# Nanobody mutations at a helical site on a Polaribacter toxin

A helical surface that mixes hydrophobic and charged side chains poses a chemical problem: a binder must cover the nonpolar patches without leaving the neighbouring charges short of partners. Here the surface belongs to a Polaribacter toxin, possibly one domain of it, and the binder is a 121-residue nanobody. All structures and binding outcomes below are computational predictions, not experimental measurements.

Target sequence: MADYKLSIKAEFDLTVMYEFGISKFGLSQAQNYFISMHETFKVLSKNNDLGRDASEYINELKRFTYKSHTIFYLIRTEGILIIRVLSQRMDYEFNLTLD

Starting nanobody: QVQLQESGGGLVQPGGSLRLSCAASGRIDDNYVTSWFRQAPGKEREFVAVAMRRGNRTFYADSVQGRFTVSRDDAKNTVYLQMNSLKPEDTAVYYCAIRRAYDFISGEYYWGQGTQVTVSS

Predicted structure:
Amino acid sequence: MADYKLSIKAEFDLTVMYEFGISKFGLSQAQNYFISMHETFKVLSKNNDLGRDASEYINELKRFTYKSHTIFYLIRTEGILIIRVLSQRMDYEFNLTLD
Amino acid sequence: QVQLQESGGGLVQPGGSLRLSCAASGRIDDNYVTSWFRQAPGKEREFVAVAMRRGNRTFYADSVQGRFTVSRDDAKNTVYLQMNSLKPEDTAVYYCAIRRAYDFISGEYYWGQGTQVTVSS
């Protein structure tokens, strides 16, 4: 069964998003947004080609826009690896090439 | 289950400093995320700082960036919030919180009881 995994940086992206969401929208809305994000990761793990090409940043990278965020991922044998989850206002080149 | 105990709050003048401590009763490993939130009377709980132990990453709210610093002492199972250049708008009850990193979908934090910080002349 296809599944998804999160990179360390993606875990942190989601962590910051969740904390920020609690502050801006309250706990309930933050939780609902993250439930939807998780469902989106599951959909992408089963339908790898839904994302658009993002190889200008990292070889074989895909991207998929969900509301105010863009999910960047790589296709793997057992599903997908989520590389980053970035706000649409962020500099993708800078954030995707950070060490 | 992890139990959290905050300390270090108090009354301080503007421009002053305080160091908050959050002691955990249970073992904290790389699978945990620790955060500081604050809540002023009549306001929503506001994010202050977060530390993800995996990868040793930290992030701060814009309102405290450059003034507040998180750190930890793994031997003591304790997380710290160093607060410098305090302003009246920093007055709030400060909560430390902890959750497992990959358990973010449930959104469940384990919260401390809070410690009052009052910045006033």

Numbering runs sequentially along each chain rather than following an antibody scheme. Mutations are always in the nanobody, and each design is made from and compared with the baseline, the best design up to that point.

## The central glutamate and the CDR2 edge

Design 1 introduces S35G/V50M/S106I. In the starting nanobody, S35 in CDR1 hydrogen-bonds to target E19, V50 in CDR2 rests against the same glutamate, and the backbone of S106 in CDR3 hydrogen-bonds to target Q31. The variant is far less likely to bind, by the model, and has no reliable pose. Losing a hydroxyl and adding bulk beside E19 could both hurt, but their effects cannot be separated.

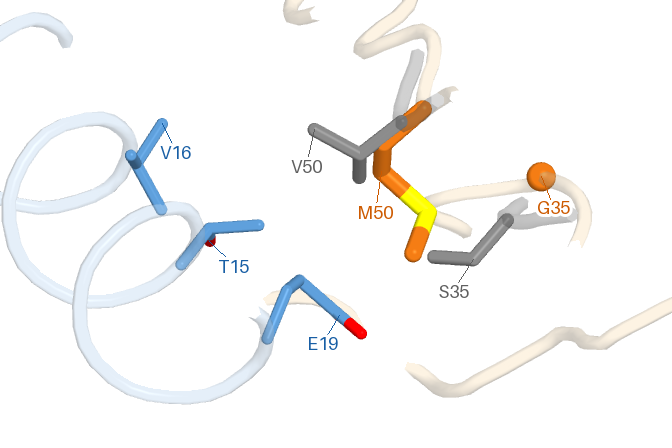
V50M and S35G near target T15, V16 and E19, with the variant laid onto the earlier pose; close-ups show old side chains in gray, new ones in orange and target residues in blue. Only one of the repeated predictions is pictured each time, with dashes for its possible hydrogen bonds; only those that persist from model to model count as bonds in the text.

Design 2 carries R57H/R99K/E108K. R57 in CDR2 lies against target F12 and the similarly charged K9. In CDR3, R99 grazes target T15, Y18 and E19, and E108 grazes Y18. Predicted binding is essentially unchanged. H57 keeps both contacts, K99 meets target Y18, and K108 finds no lasting partner. Any relief of charge repulsion appears small or offset.

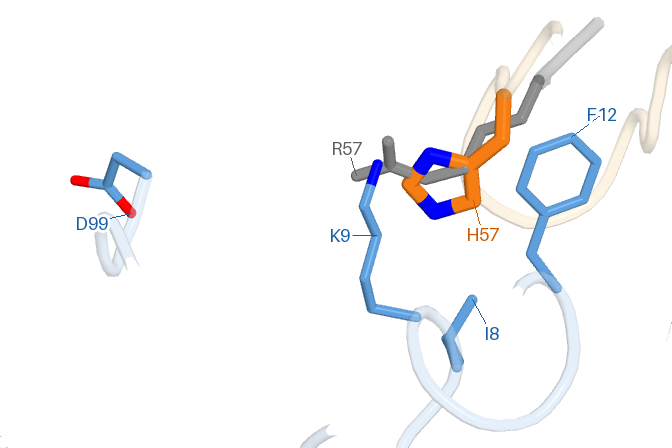
R57H beside target I8, K9, F12 and D99.

Design 3 makes R57F alone, replacing the same arginine beside target K9 and F12. The modelled interface improves, and this becomes the baseline. F57 retains both contacts and adds target I8. Broader nonpolar packing may help; removing the charge is an incomplete explanation, since the histidine-containing design gained nothing.

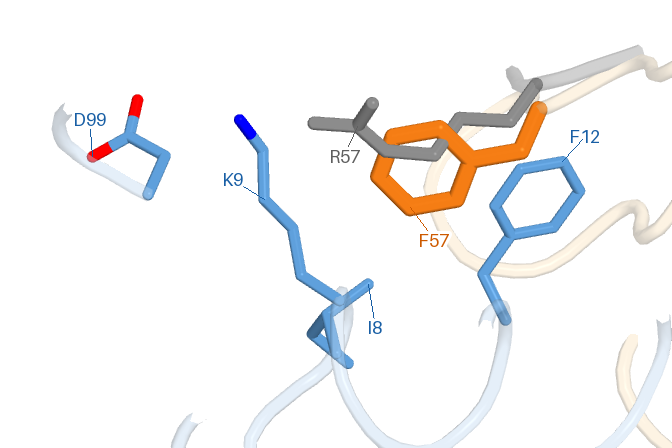
R57F with target I8, K9, F12 and D99.

## CDR3 and the middle of the interface

Design 4 combines Y102F/F104V/Y109R, all in CDR3. In the current baseline, Y102 touches target E11 and F104 touches target H38, while Y109 lies along target Y18, E19 and I22 and hydrogen-bonds to E19. The result is a better predicted binder, and all three mutations are kept. F102 stays on E11. V104 settles against target Y18, Q31 and F34, with a backbone hydrogen bond to Q31, and R109 forms a salt bridge with E19 while still touching I22. Compact packing and charge pairing plausibly contribute, though neither is isolated.

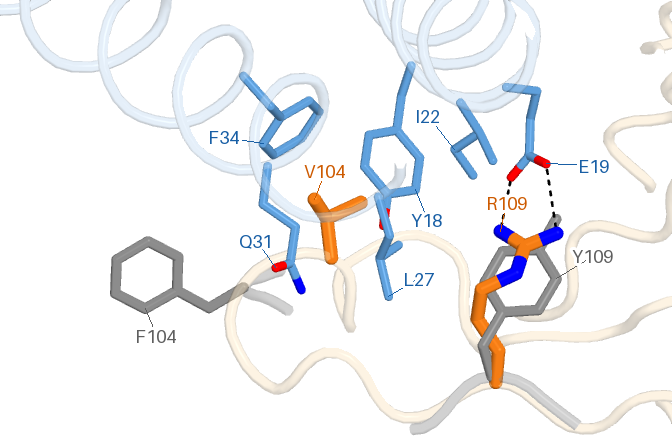
F104V and Y109R among target Y18, E19, I22, L27, Q31 and F34, with the old binder laid onto the new pose.

Design 5 makes V50Q, at a valine now contacting target F12 and E19. The variant is a far poorer predicted binder, and the model cannot place it with confidence. As with the methionine-containing design, a longer side chain may simply not fit here.

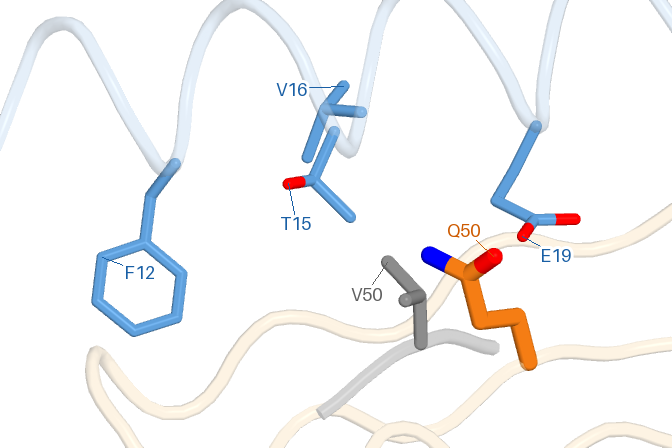
V50Q near target F12, T15, V16 and E19.

Design 6 brings together G55H/V104T/R109D. G55 in CDR2 only brushes target I8, V104 sits against target Y18, Q31 and F34, and R109 pairs with target E19 and touches I22. The modelled interface deteriorates sharply. The nanobody adopts a different pose, with H55 on target I22 and L27, T104 on V16 and D109 on F12. Bringing a negative charge toward E19 is a likely contributor.

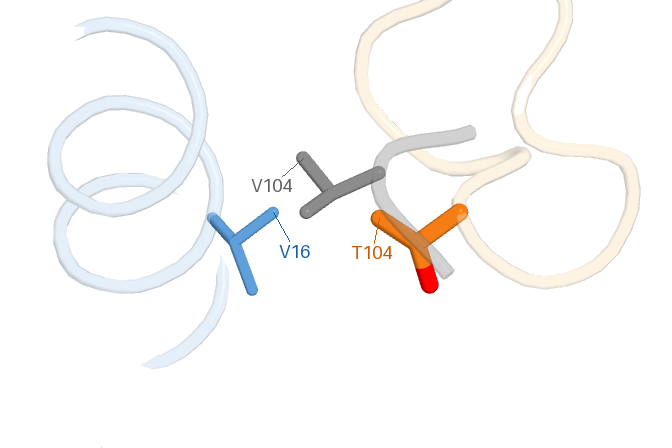
V104T and target V16, with the old binder laid onto the new pose.

Design 7 makes A101G in CDR3, where the alanine scarcely reaches target E11. It performs about as well as the baseline in silico and is not kept. Glycine has no persistent target contact, suggesting that the methyl group adds little.

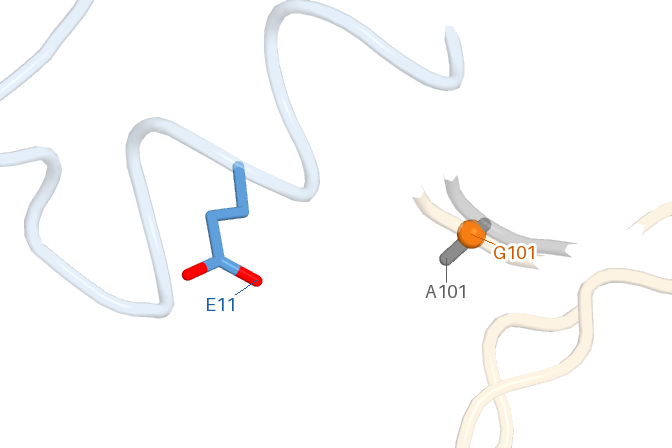
A101G near target E11.

## CDR1, CDR2 and their CDR3 neighbours

Design 8 carries N31S/F57K/T58I. N31 in CDR1 has no regular target partner, F57 covers target I8, K9 and F12, and T58 in CDR2 grazes F12. This variant is predicted to bind more tightly and becomes the baseline. S31 remains off the target, K57 contacts only F12, and I58 still just grazes it. The backbone of nanobody I105 gains a hydrogen bond to target Q31, while some packing is lost elsewhere. These contacts do not clearly explain the gain, but position 57 evidently need not be aromatic or neutral.

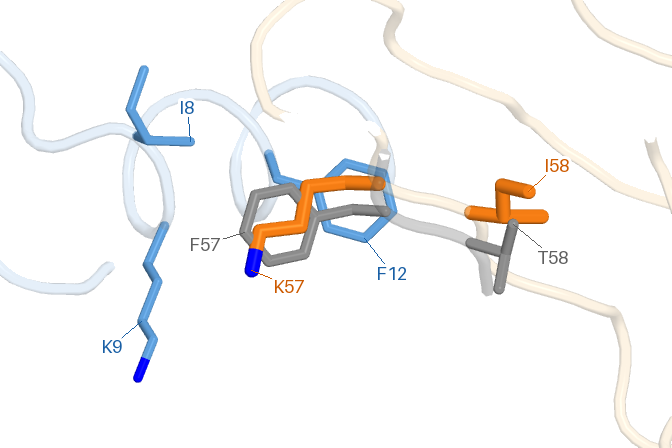
F57K and T58I with target I8, K9 and F12.

Design 9 makes S35N, replacing the serine that hydrogen-bonds to target E19. By the model, it is much less likely to bind. Asparagine keeps the bond, but the pose shifts: nanobody V33 leaves target T15, and framework residues F37 and F47 leave target I22 and E19, respectively. The position seems to need small size as well as a hydrogen-bond donor.

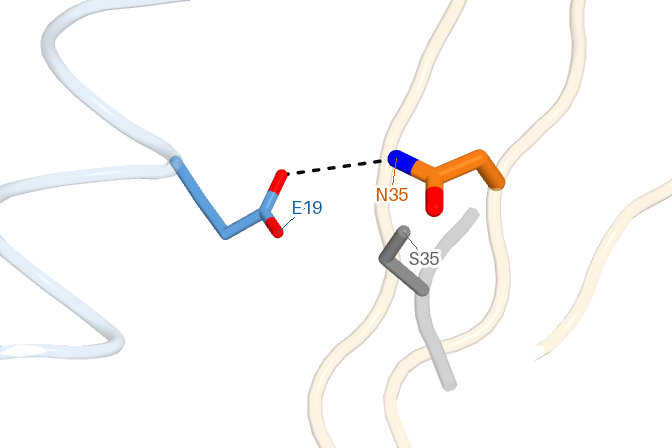
S35N beside target E19.

Design 10 combines S35T/S106N/R109Y. S35 and R109 both engage target E19, while S106 now only skims target Q31. It underperforms the baseline by a wide margin in silico. T35 and Y109 both hydrogen-bond to E19, and Y109 touches target I22, but the salt bridge from position 109 is gone. N106 makes no lasting contact, and nanobody I105 loses its bond to Q31. Neutral hydrogen bonds may be a poor substitute for the charge pair, and threonine may crowd the site.

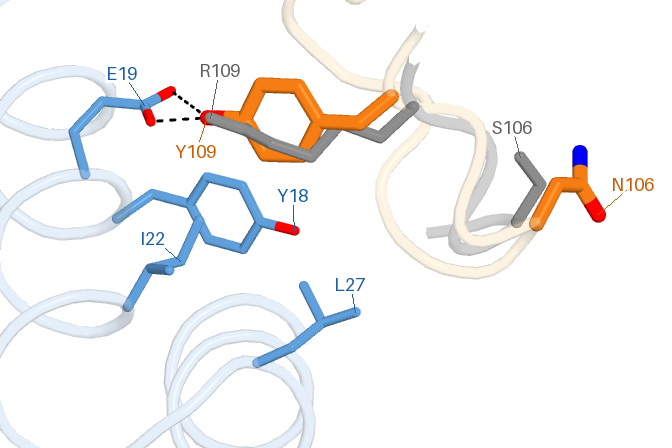
R109Y and S106N with target Y18, E19, I22 and L27.

Design 11 introduces V33N/R54G/I105V. V33 in CDR1 rests on target T15, R54 in CDR2 touches target I8 and forms a salt bridge with E11, and I105 bonds to target Q31 through its backbone. Predicted binding holds about steady, so the baseline stands. N33 and V105 preserve their predecessors' contacts. G54 loses its partners, but nanobody R53 takes over E11 and K57 reaches I8, which probably compensates.

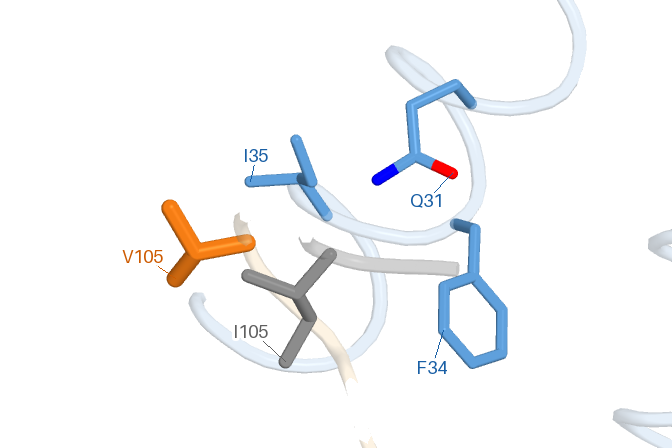
I105V beside target Q31, F34 and I35.

## CDR3 against target Y18, Q31 and F34

Design 12 carries S35G/V104Q/R109T. S35 and R109 are polar partners of target E19, and V104 lies against target Y18, Q31 and F34. The variant is predicted to bind far more weakly, with no dependable pose. Removing two partners of the glutamate at once is a plausible cause, although the glutamine may also contribute.

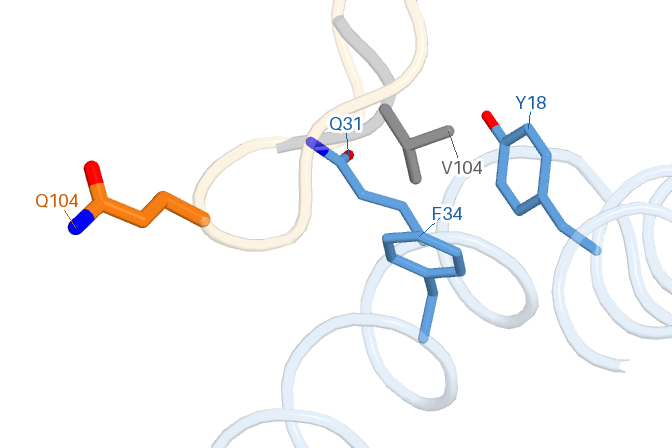
V104Q near target Y18, Q31 and F34, with the variant laid onto the earlier pose.

Design 13 makes I58T/V104Y/S106T. I58 and S106 lightly touch target F12 and Q31, respectively, while V104 occupies its usual patch. This is a poorer predicted binder. Y104 keeps target Y18, F34 and the backbone bond to Q31, and adds packing and a hydrogen bond with H38. T58 still grazes F12, and T106 has no stable partner. The added contacts leave the decline unexplained.

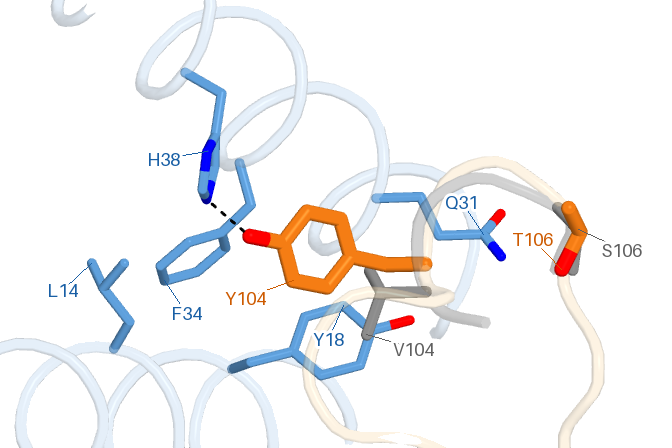
V104Y and S106T with target L14, Y18, Q31, F34 and H38.

Design 14 combines V104F/S106L/R109F, replacing the valine on target Y18, Q31 and F34, the serine near Q31 and the arginine paired with E19. The modelled interface deteriorates greatly. F104 touches Y18 and F34, F109 touches target Y18, I22 and L27, and L106 finds no regular partner. The hydrophobic packing apparently cannot repay the loss of the salt bridge and of the backbone bonds from positions 104 and 105 to Q31.

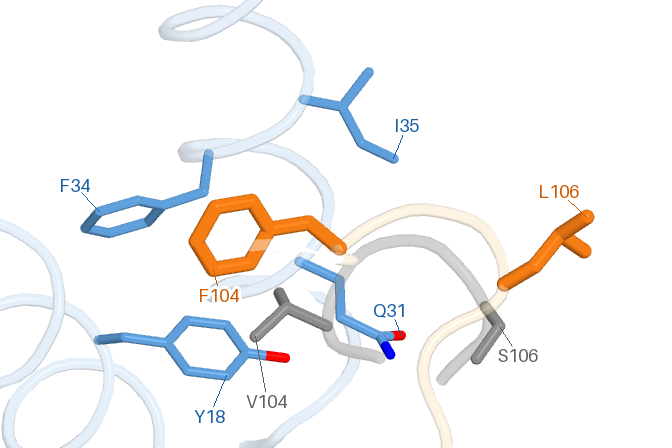
V104F and S106L near target Y18, Q31, F34 and I35.

Design 15 makes G107N, at a CDR3 glycine just within reach of target Q31. The variant underperforms in silico. N107 packs against Q31 and hydrogen-bonds to it, but nanobody I105 loses its backbone bond to that residue. The new side chain may compete for Q31 or disturb a loop shape that glycine allows.

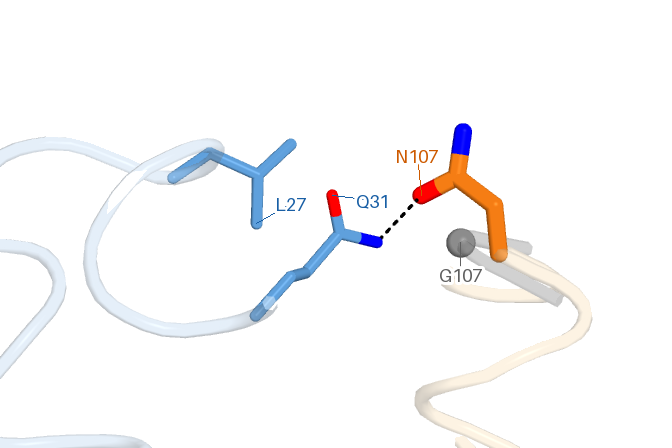
G107N with target L27 and Q31.

Design 16 introduces M52Y/V104M/R109N. M52 in CDR2 spans target E11, F12 and T15, V104 contacts target Y18, Q31 and F34, and R109 pairs with target E19. Binding is predicted to be much weaker. Y52 hydrogen-bonds to E11 and keeps F12 but leaves T15. M104 retains only F34, and N109 merely brushes Y18 and Q31. The salt bridge and both backbone bonds to Q31 again disappear, probably outweighing the new hydrogen bond.

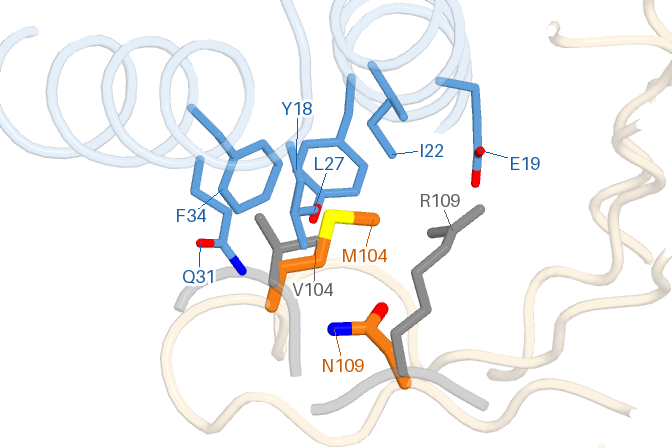
V104M and R109N among target Y18, E19, I22, L27, Q31 and F34.

## The interface as a whole

Design 8 is the best overall, differing from the start by N31S/R57K/T58I/Y102F/F104V/Y109R. It is a far better predicted binder than the starting nanobody, and its interface is modelled with confidence.

Final nanobody: QVQLQESGGGLVQPGGSLRLSCAASGRIDDSYVTSWFRQAPGKEREFVAVAMRRGNKIFYADSVQGRFTVSRDDAKNTVYLQMNSLKPEDTAVYYCAIRRAFDVISGERYWGQGTQVTVSS

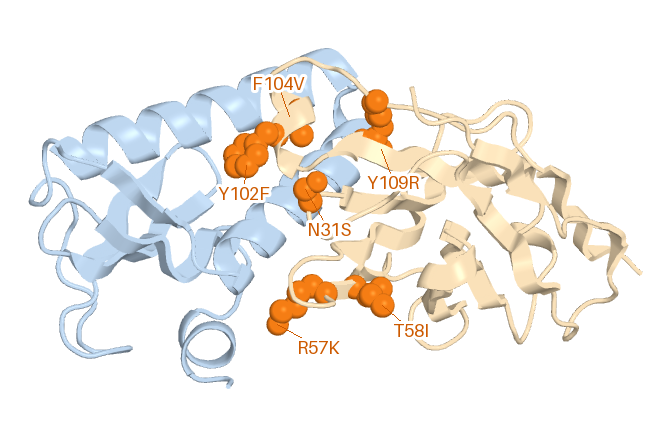
The whole final complex, with the target in pale blue, the binder in pale orange and side chains that differ from the start as orange spheres.

The predictions favor surrounding target E19 with a small hydroxyl donor at nanobody position 35, a compact valine at 50, and arginines at 99 and 109. Single mutations support the preferences at 35 and 50. Every design replacing R109 is a far poorer predicted binder, though each also carries other mutations.

On the neighbouring patch, the predictions favor valine at 104 against target Y18 and F34, glycine at 107, and a CDR3 backbone that offers target Q31 hydrogen bonds from positions 104 and 105. Nanobody M52, K57 and F59 cover target F12, framework F37 and F47 cover target I22 and F20, and a CDR2 arginine pairs with target E11. Positions 33, 54, 57, 101 and 105 tolerate the alternatives described. The changes to avoid, by the model, are added bulk at 35 or 50, removal of the polar partners of E19, and new side-chain contacts that cost the backbone bonds to Q31.